# A minibinder against dihydrofolate reductase

The target was a gammaproteobacterial dihydrofolate reductase, the enzyme that reduces dihydrofolate to tetrahydrofolate. The site was a cleft lined with hydrophobic side chains and bordered by loops and charged residues. A 74-residue helical binder lay across it, its third helix making many of the contacts.

Target sequence: MRYVSIIVAKSENNVIGSNGQLPWHLSEDLKKFKSITMGKPMIMGRNTFESIGKALPGRKNIILTRNLNYSAENVCIVNTIEKAIEACGEHKEIMIIGGGEIYKAFLGITNRLYLTNVDIEIEGDVFFPEINLSHWNLISREDYPRTTQRNIGFNMEILERC

Starting binder: DKYSEAYELIQPIGDKFRKLRDEGKLTKEKLKELRQEFIDVMADLMGIEDEDDARILFFLFVMYYFGDYDSFFQ

In silico complex, binder last:
């Protein structure tokens, strides 16, 4: 069985673009991002790729964009979801890394979620799509509560579609 | 803590990013400059010297906390 997986961090009120709130969990997100994505194909939008600025090693980098004139070293450029999936070959897990429009486009075929849920409500203008939790099983949860070294708590969950 | 100090140094980078984006002036060259400023802060203050790690951090910083995830299908 193949997994189409989204990895995302969001606030209690589902914000994934917080308009300037400080990223208090960034170190743990880096560790989890590397651990989860290494060795797996990654599908991303053009703006997400431009933020990284190069293909990340050890992972196939696939950019989904309608602009087929876009090019970059060591990436695969595709213009449809179907072609993005085809570019992943026979890998057992495909990673959807964002941004918001890419999450929206893939959620319907996504069967695994790697969520960082940050214990804060914030104002923002980009939201992760609402999910119906009755269609998802909690596989694991790790809690990172507030401490003297961590001003805001968060948890990391893995969900799989029923 | 050191994340609080780092945030004081990366906040202006985020502010520049937002301003350039809102004005329609966020070019590839300007983005590269902002990313390099961020990478330098991560190396100097946080000891993150692996460039790929710092690029992932910049992506996470931009994606999760500054609202720059409009359509990528252009």
């Amino acid at each position: 069985m193949r997994y189409v997986s989204i990895i995302v961090a969001k606030s209690e009120n589902n914000v994934i673009g917080s308009n300037g709130q400080l990223p208090w969990h960034l170190s743990e997100d880096l560790k989890k991002f590397k651990s989860i994505t290494m060795g797996k194909p990654m599908i991303m939008g053009r703006n997400t790729f431009e933020s990284i600025g190069k293909a990340l090693p050890g992972r196939k980098n696939i950019i989904l964009t309608r602009n087929l004139n876009y090019s970059a070293e060591n990436v695969c450029i595709v213009n449809t979801i179907e072609k993005a999936i085809e570019a992943c070959g026979e890998h057992k897990e495909i990673m959807i890394i964002g941004g918001g429009e890419i999450y929206k486009a893939f959620l319907g075929i996504t069967n695994r979620l790697y969520l960082t849920n940050v214990d804060i409500e914030i104002e923002g203008d980009v939201f992760f799509p609402e999910i119906n939790l009755s269609h998802w099983n909690l596989i694991s949860r790790e809690d990172y509560p507030r401490t003297t070294q961590r001003n805001i708590g968060f948890n990391m969950e893995i969900l799989e579609r029923c | 803590d050191k994340y609080s100090e780092a945030y004081e140094l990366i906040q202006p980078i985020g502010d520049k990013f937002r301003k350039l984006r809102d004005e329609g002036k966020l070019t590839k060259e300007k983005l590269k400059e902002l990313r390099q400023e961020f990478i330098d802060v991560m190396a100097d203050l946080m000891g993150i010297e692996d460039e790929d790690d710092a690029r992932i951090l910049f992506f996470l910083f931009v994606m999760y906390y500054f609202g720059d995830y409009d359509s990528f299908f252009q």

All structures and binding outcomes here were computational predictions, and none was measured. Each variant was compared with the parent, the best design up to that point. Swapped residues always belong to the binder, and the partners they touch to the target.

## The charged rims and helix 3

The first variant was L31S/D53E/Y64F/S71H. Leu31 had rested on the target's Glu50, Asp53 had formed a salt bridge with Lys34, and Tyr64 had bonded backbone to backbone with Ser18, while Ser71 made only glancing contact. It was predicted to bind far more weakly. Glu53 and Phe64 preserved those interactions, but the small Ser31 lost Glu50 and the binder's Arg35 no longer packed on Ile52, suggesting that helix 2 had loosened.

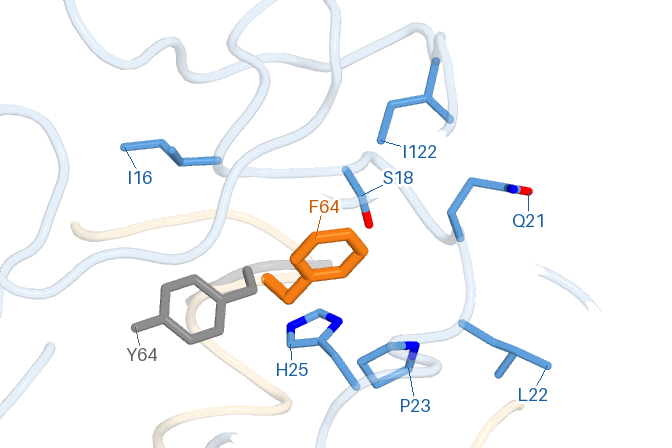
Y64F near the target's Ser18 and His25, with the old side chain gray, the new one orange and target residues blue. These views use one predicted model apiece and draw its polar contacts as dashes; the text counts only contacts that most of the models share.

D52Q/F58V/F66K replaced Asp52, salt-bridged to the target's Lys54, along with Phe58, which lay against Ser51, and Phe66, which grazed Ser18. The result was far inferior by the score and could not be placed reliably on the target. Losing a charge pair and aromatic bulk together may have unseated helix 3.

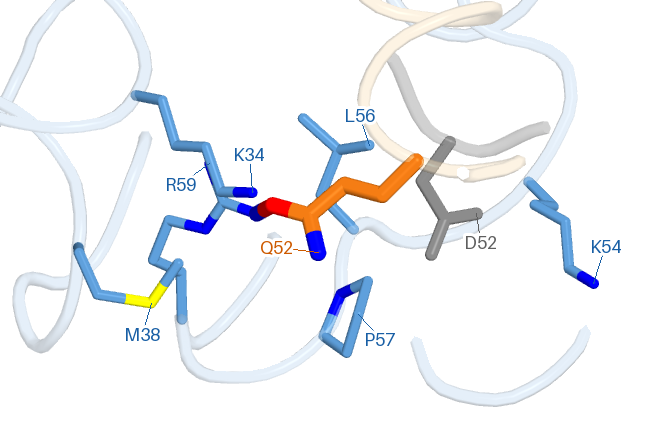
D52Q beside the target's Lys54, Pro57 and Arg59.

In S4N/I56M/F58N/V62N, the main contacts at stake were Ile56 against the target's Leu30, Phe33 and Leu56, and Phe58 against Ser51. Val62 had brushed Ser51, and Ser4 had no regular partner. Predicted binding fell sharply, and no dependable binding mode emerged. Asparagine is polar and a poor helix former, so two in helix 3 were plausibly costly.

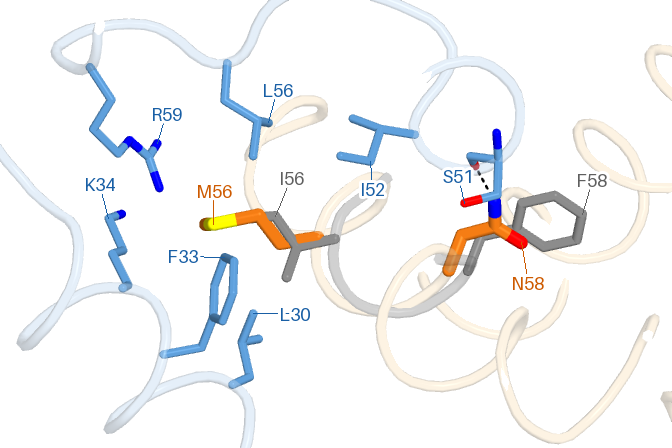
I56M and F58N with the target's Leu30, Phe33, Ser51 and Leu56.

D1N/L31E/F61Y/D70H altered Leu31 on the target's Glu50 and Phe61 on Pro23, plus two aspartates that scarcely reached the enzyme. The set was predicted to be very harmful. The binder shifted, and although His70 hydrogen-bonded to Asn47 and Glu50, the binder's Tyr7 lost its packing on Pro23 and Trp24. Glu31 made no lasting contact, perhaps repelled by Glu50.

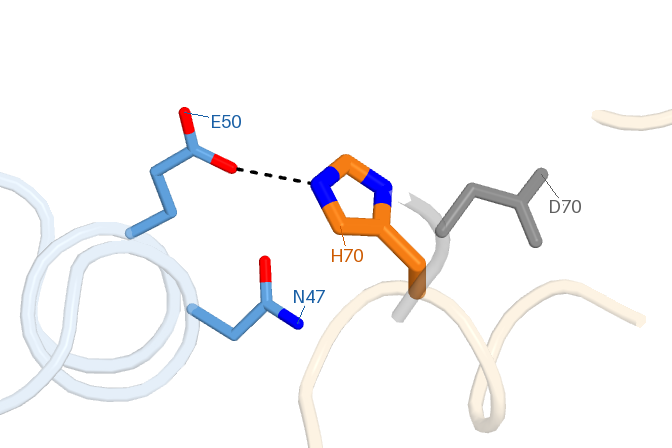
D70H near the target's Asn47 and Glu50, with the old binder laid onto the new pose.

K28P/D53Q/Y65V removed both partners of salt bridges to the target's Glu50 and Lys34, namely Lys28 and Asp53, and also Tyr65, which touched Asn19 and Gln21. This variant was predicted to bind more weakly. Gln53 still packed but could not pair charges, Pro28 lost contact, and Val65 only skimmed the loop. Weaker attachment on both rims was a likely cause.

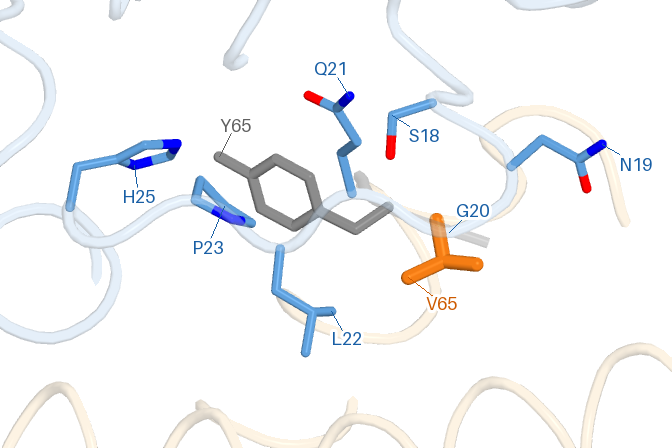
Y65V beside the target's loop from Ser18 to Pro23.

D52R/D53N/Y69V changed the aspartates paired with the target's Lys54 and Lys34, and Tyr69, which just reached Thr48. It was far inferior by the score, with no trustworthy model of the complex. An acidic patch facing two lysines had become positive, which probably turned attraction into repulsion.

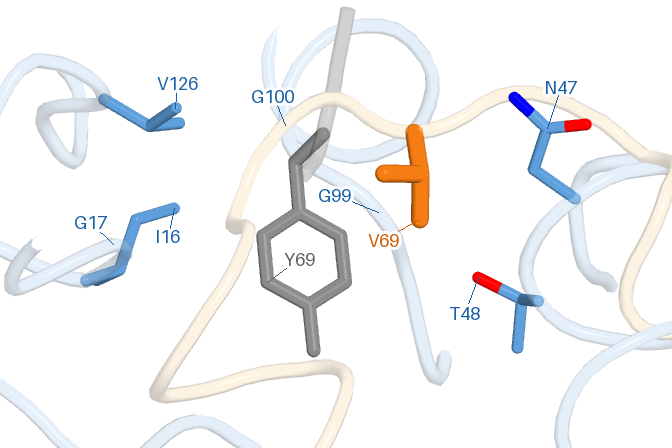
Y69V near the target's Asn47, Thr48 and Gly99, with the variant laid onto the earlier design's pose.

## The cleft floor and neighboring loops

Next came R35T/Y65F/F72Y. Arg35 had hydrogen-bonded to the backbone of the target's Glu50 and leaned on Ile52; Tyr65 had met Asn19 and Gln21, and Phe72 had touched Ile102. Much weaker binding was predicted. Tyr72 gained contacts from Leu64 to Arg66, but Phe65 lost the Asn19 bond and Thr35 merely brushed Ser51. Threonine was presumably too short to do arginine's job.

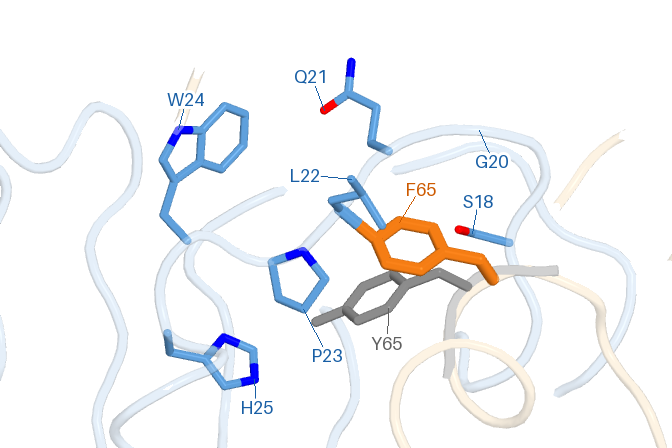
Y65F against the target's Gly20, Gln21 and Leu22.

R18V/F59W/Y64S/F72K reached into the cleft, where Phe59 sat among the target's Phe33, Thr48, Ile52 and Ile97. Arg18 and Tyr64 had bonded to Asn19 and Ser18, and Phe72 had touched Ile102. The swaps were predicted to be harmless overall, and the parent stayed. Trp59 fitted the same pocket, and Ser64 kept the backbone bond, which needs no particular side chain. The contacts lost at 18 and 72 were apparently dispensable or offset.

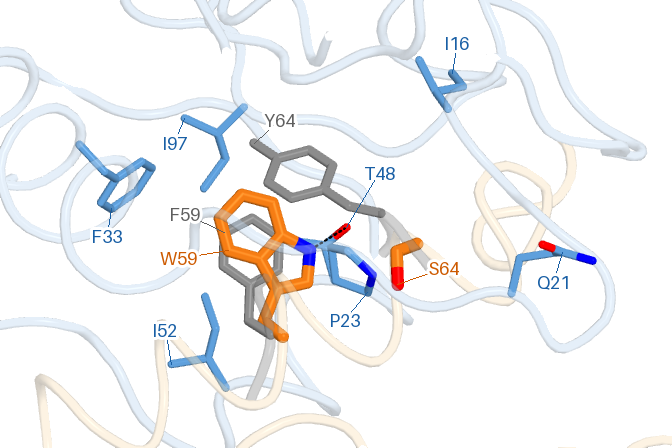
Y64S and F59W with the target's Pro23, Phe33, Ile52 and Ile97.

F59Y/M63L/Y69L changed the same pocket residue, along with Met63, packed against the target's Gly99 and Tyr103, and the lightly engaged Tyr69. The score was essentially unchanged, so nothing was carried forward. Tyr59 added a hydrogen bond to the Ile97 backbone, Leu63 retained only Tyr103, and Leu69 engaged Asn47. The pocket seemed tolerant of different large side chains.

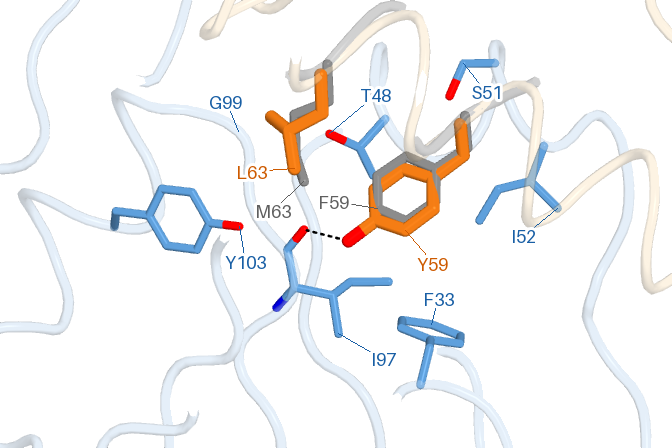
F59Y and M63L among the target's Phe33, Ile97, Gly99 and Tyr103.

In D1Y/F58L/L60F/Y69N, Phe58 had packed on the target's Ser51 and Leu60 on Asp29; the other two positions were marginal contacts. The combination was predicted to be strongly harmful. Phe60 reached Leu26 and Phe33 as well, but Leu58 hardly met Ser51, and the binder's Lys28 and Arg35 lost their salt bridge and packing, respectively. Moving bulk across helix 3 may have disturbed the fit of helix 2.

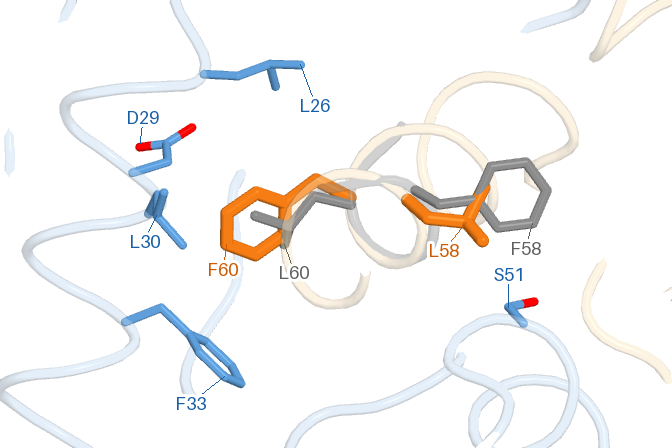
L60F and F58L with the target's Leu26, Asp29, Phe33 and Ser51.

K28H/F58T/Y65H/Y69D involved Lys28 on the target's Glu50, Phe58 on Ser51, Tyr65 on Asn19 and Gln21, and Tyr69 near Thr48. This design was predicted to bind much more weakly. His65 made new hydrogen bonds to the loop, but His28 lost the salt bridge, Thr58 barely reached Ser51, and the binder's Tyr7 left Pro23 and Trp24. The losses probably outweighed the gain.

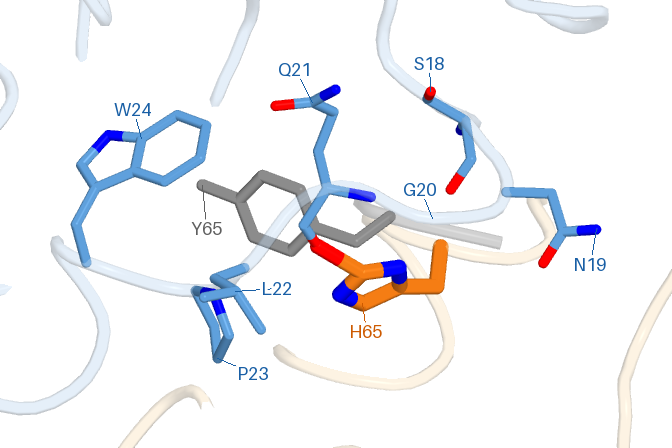
Y65H beside the target's Ser18, Gly20, Gln21 and Leu22.

## Helix 3 and the C-terminal tail

F38Y/Y69S/F73L swapped two residues that only grazed the target's Leu26 and Thr48, plus Phe73, which lay on Arg66 and Glu101. Predicted binding was about the same, and the parent was retained. Leu73 moved to Asn47 and Glu50, suggesting an adaptable tail. The binder's Tyr7 and Tyr64 lost hydrogen bonds without evident net cost.

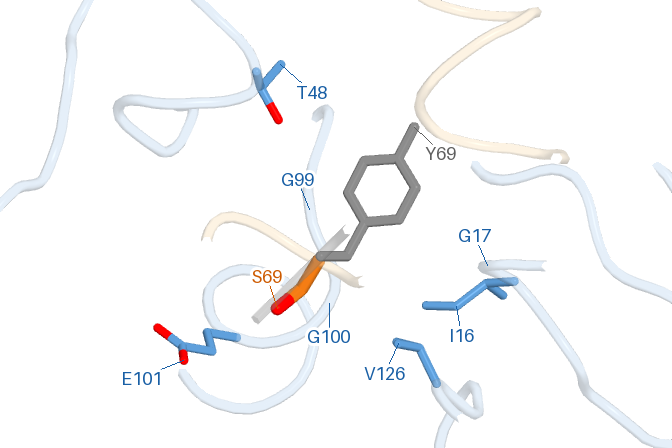
Y69S near the target's Thr48, Gly99 and Val126.

F59M/M63R/S71A/Q74D changed Phe59 in the pocket, Met63 against the target's Gly99 and Tyr103, the barely engaged Ser71, and Gln74, whose backbone bonded to Thr65. The variant was predicted to bind more tightly and became the parent. Met59 kept most of the pocket contacts, Arg63 hydrogen-bonded to Thr48, Tyr103 and the Ile97 backbone, and Asp74 formed a salt bridge with Arg46. Better polar complementarity was a likely reason, though no swap was tested alone.

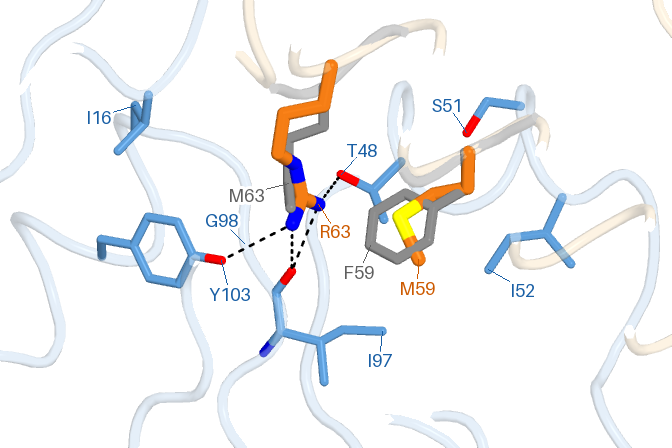
M63R and F59M among the target's Thr48, Ile52, Ile97 and Tyr103.

On this parent, R35K/M59F/Y69Q altered Arg35 at the target's Glu50 and Ile52, Met59 in the pocket, and Tyr69 near Asn47 and Val126. It was inferior by the score. Phe59 touched the same residues as methionine, and Gln69 gained backbone bonds to Gly100 and Glu101. However, Lys35 lost the packing on Ile52, and the binder's Arg55 came close to the like-charged Lys54; either may have contributed.

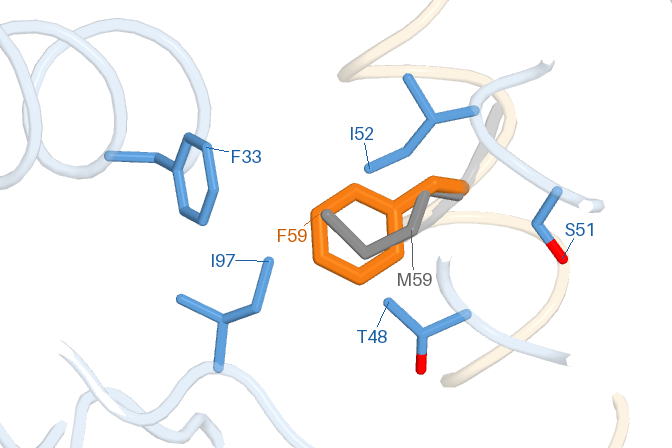
M59F with the target's Phe33, Thr48, Ser51 and Ile52.

Q11E/L31F/I56T/L57F replaced Gln11 near the target's Leu22, Leu31 on Glu50, Ile56 on Leu30, Phe33 and Leu56, and Leu57 on Leu26 and Leu30. A large loss of binding was predicted. Phe57 kept its partners, but Thr56 lost Leu56, Phe31 moved to Ser51, and the binder's Arg35 left Ile52. A smaller, polar side chain at 56 probably suited that hydrophobic wall poorly.

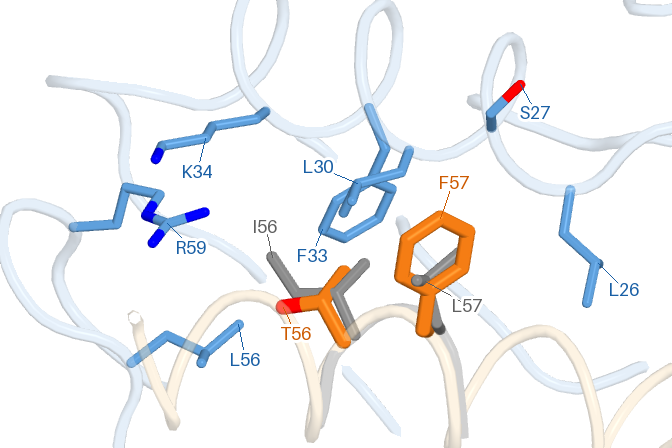
I56T and L57F against the target's Leu26, Leu30, Phe33 and Leu56.

R35L/L60Q/R63L removed Arg35 from the target's Glu50 and Ile52, Leu60 from Asp29, and Arg63 from Thr48, Ile97 and Tyr103. These swaps were predicted to be harmful. All three replacements made only faint contact. Leucine cannot donate side-chain hydrogen bonds, so losing those of both arginines likely mattered.

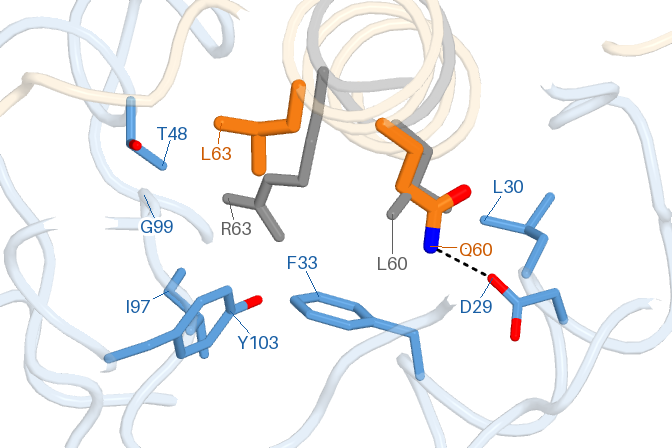
R63L and L60Q with the target's Asp29, Thr48, Ile97 and Tyr103.

Y65R/D68K/F72K acted on Tyr65, which in this parent lay along the target's Gly20 to Leu22, on Asp68 near Val126, and on Phe72, by then without a steady partner. It was superior by the score and became the parent. Arg65 hydrogen-bonded to the Gly20 backbone and Lys68 packed on Asp125. The binder's Asp70 and Ala71 gained backbone bonds to Thr48 and Glu101, although Arg63 lost Thr48. Added positive charge near Asp125 and Glu101 may have helped seat helix 4, though no new salt bridge appeared.

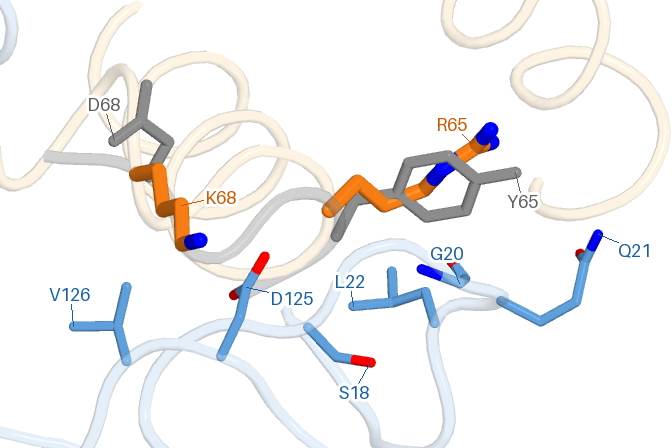
Y65R and D68K near the target's Gly20, Asp125 and Val126.

## The interface as a whole

The best design combined F59M/M63R/S71A/Q74D with Y65R/D68K/F72K. It was predicted to bind far more tightly than the starting binder, through a confidently modelled interface.

Final binder: DKYSEAYELIQPIGDKFRKLRDEGKLTKEKLKELRQEFIDVMADLMGIEDEDDARILFMLFVRYRFGKYDAKFD

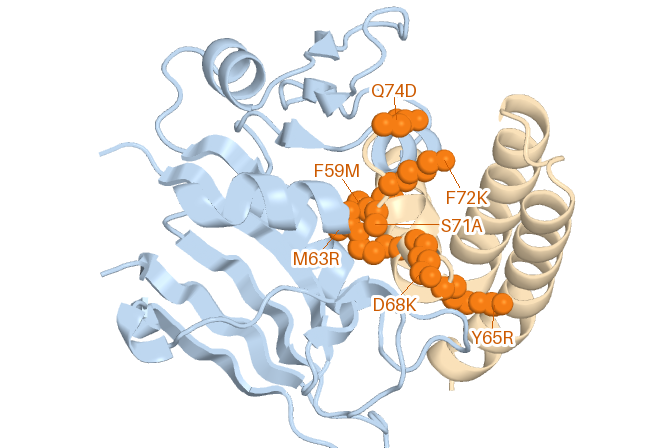
The final complex, with the target pale blue, the binder pale orange and side chains differing from the start as orange spheres.

Because swaps came in groups, individual preferences remained inferences. In the cleft, the predictions favored hydrophobic Ile56, Leu57 and Leu60 along the target's Leu26 to Phe33, Phe58 over Ser51, and a large residue at 59, with methionine in the best design. Arg63 suited the hydrogen-bond acceptors of the target's Ile97 and Tyr103.

At the rims, they favored acidic Asp52 and Asp53 facing the target's Lys54 and Lys34, and Lys28, Leu31 and Arg35 gathered around its Glu50. Farther along, the best design placed the binder's Arg65 at the Gly20 backbone, Lys68 beside Asp125, a small Ala71 against Gly100, and Asp74 opposite Arg46.

The predictions argued against neutralizing or reversing the rim charges, replacing the binder's Leu31 or Arg35, shrinking Phe58, or putting a polar residue at 56. New contacts elsewhere did not make up for those losses.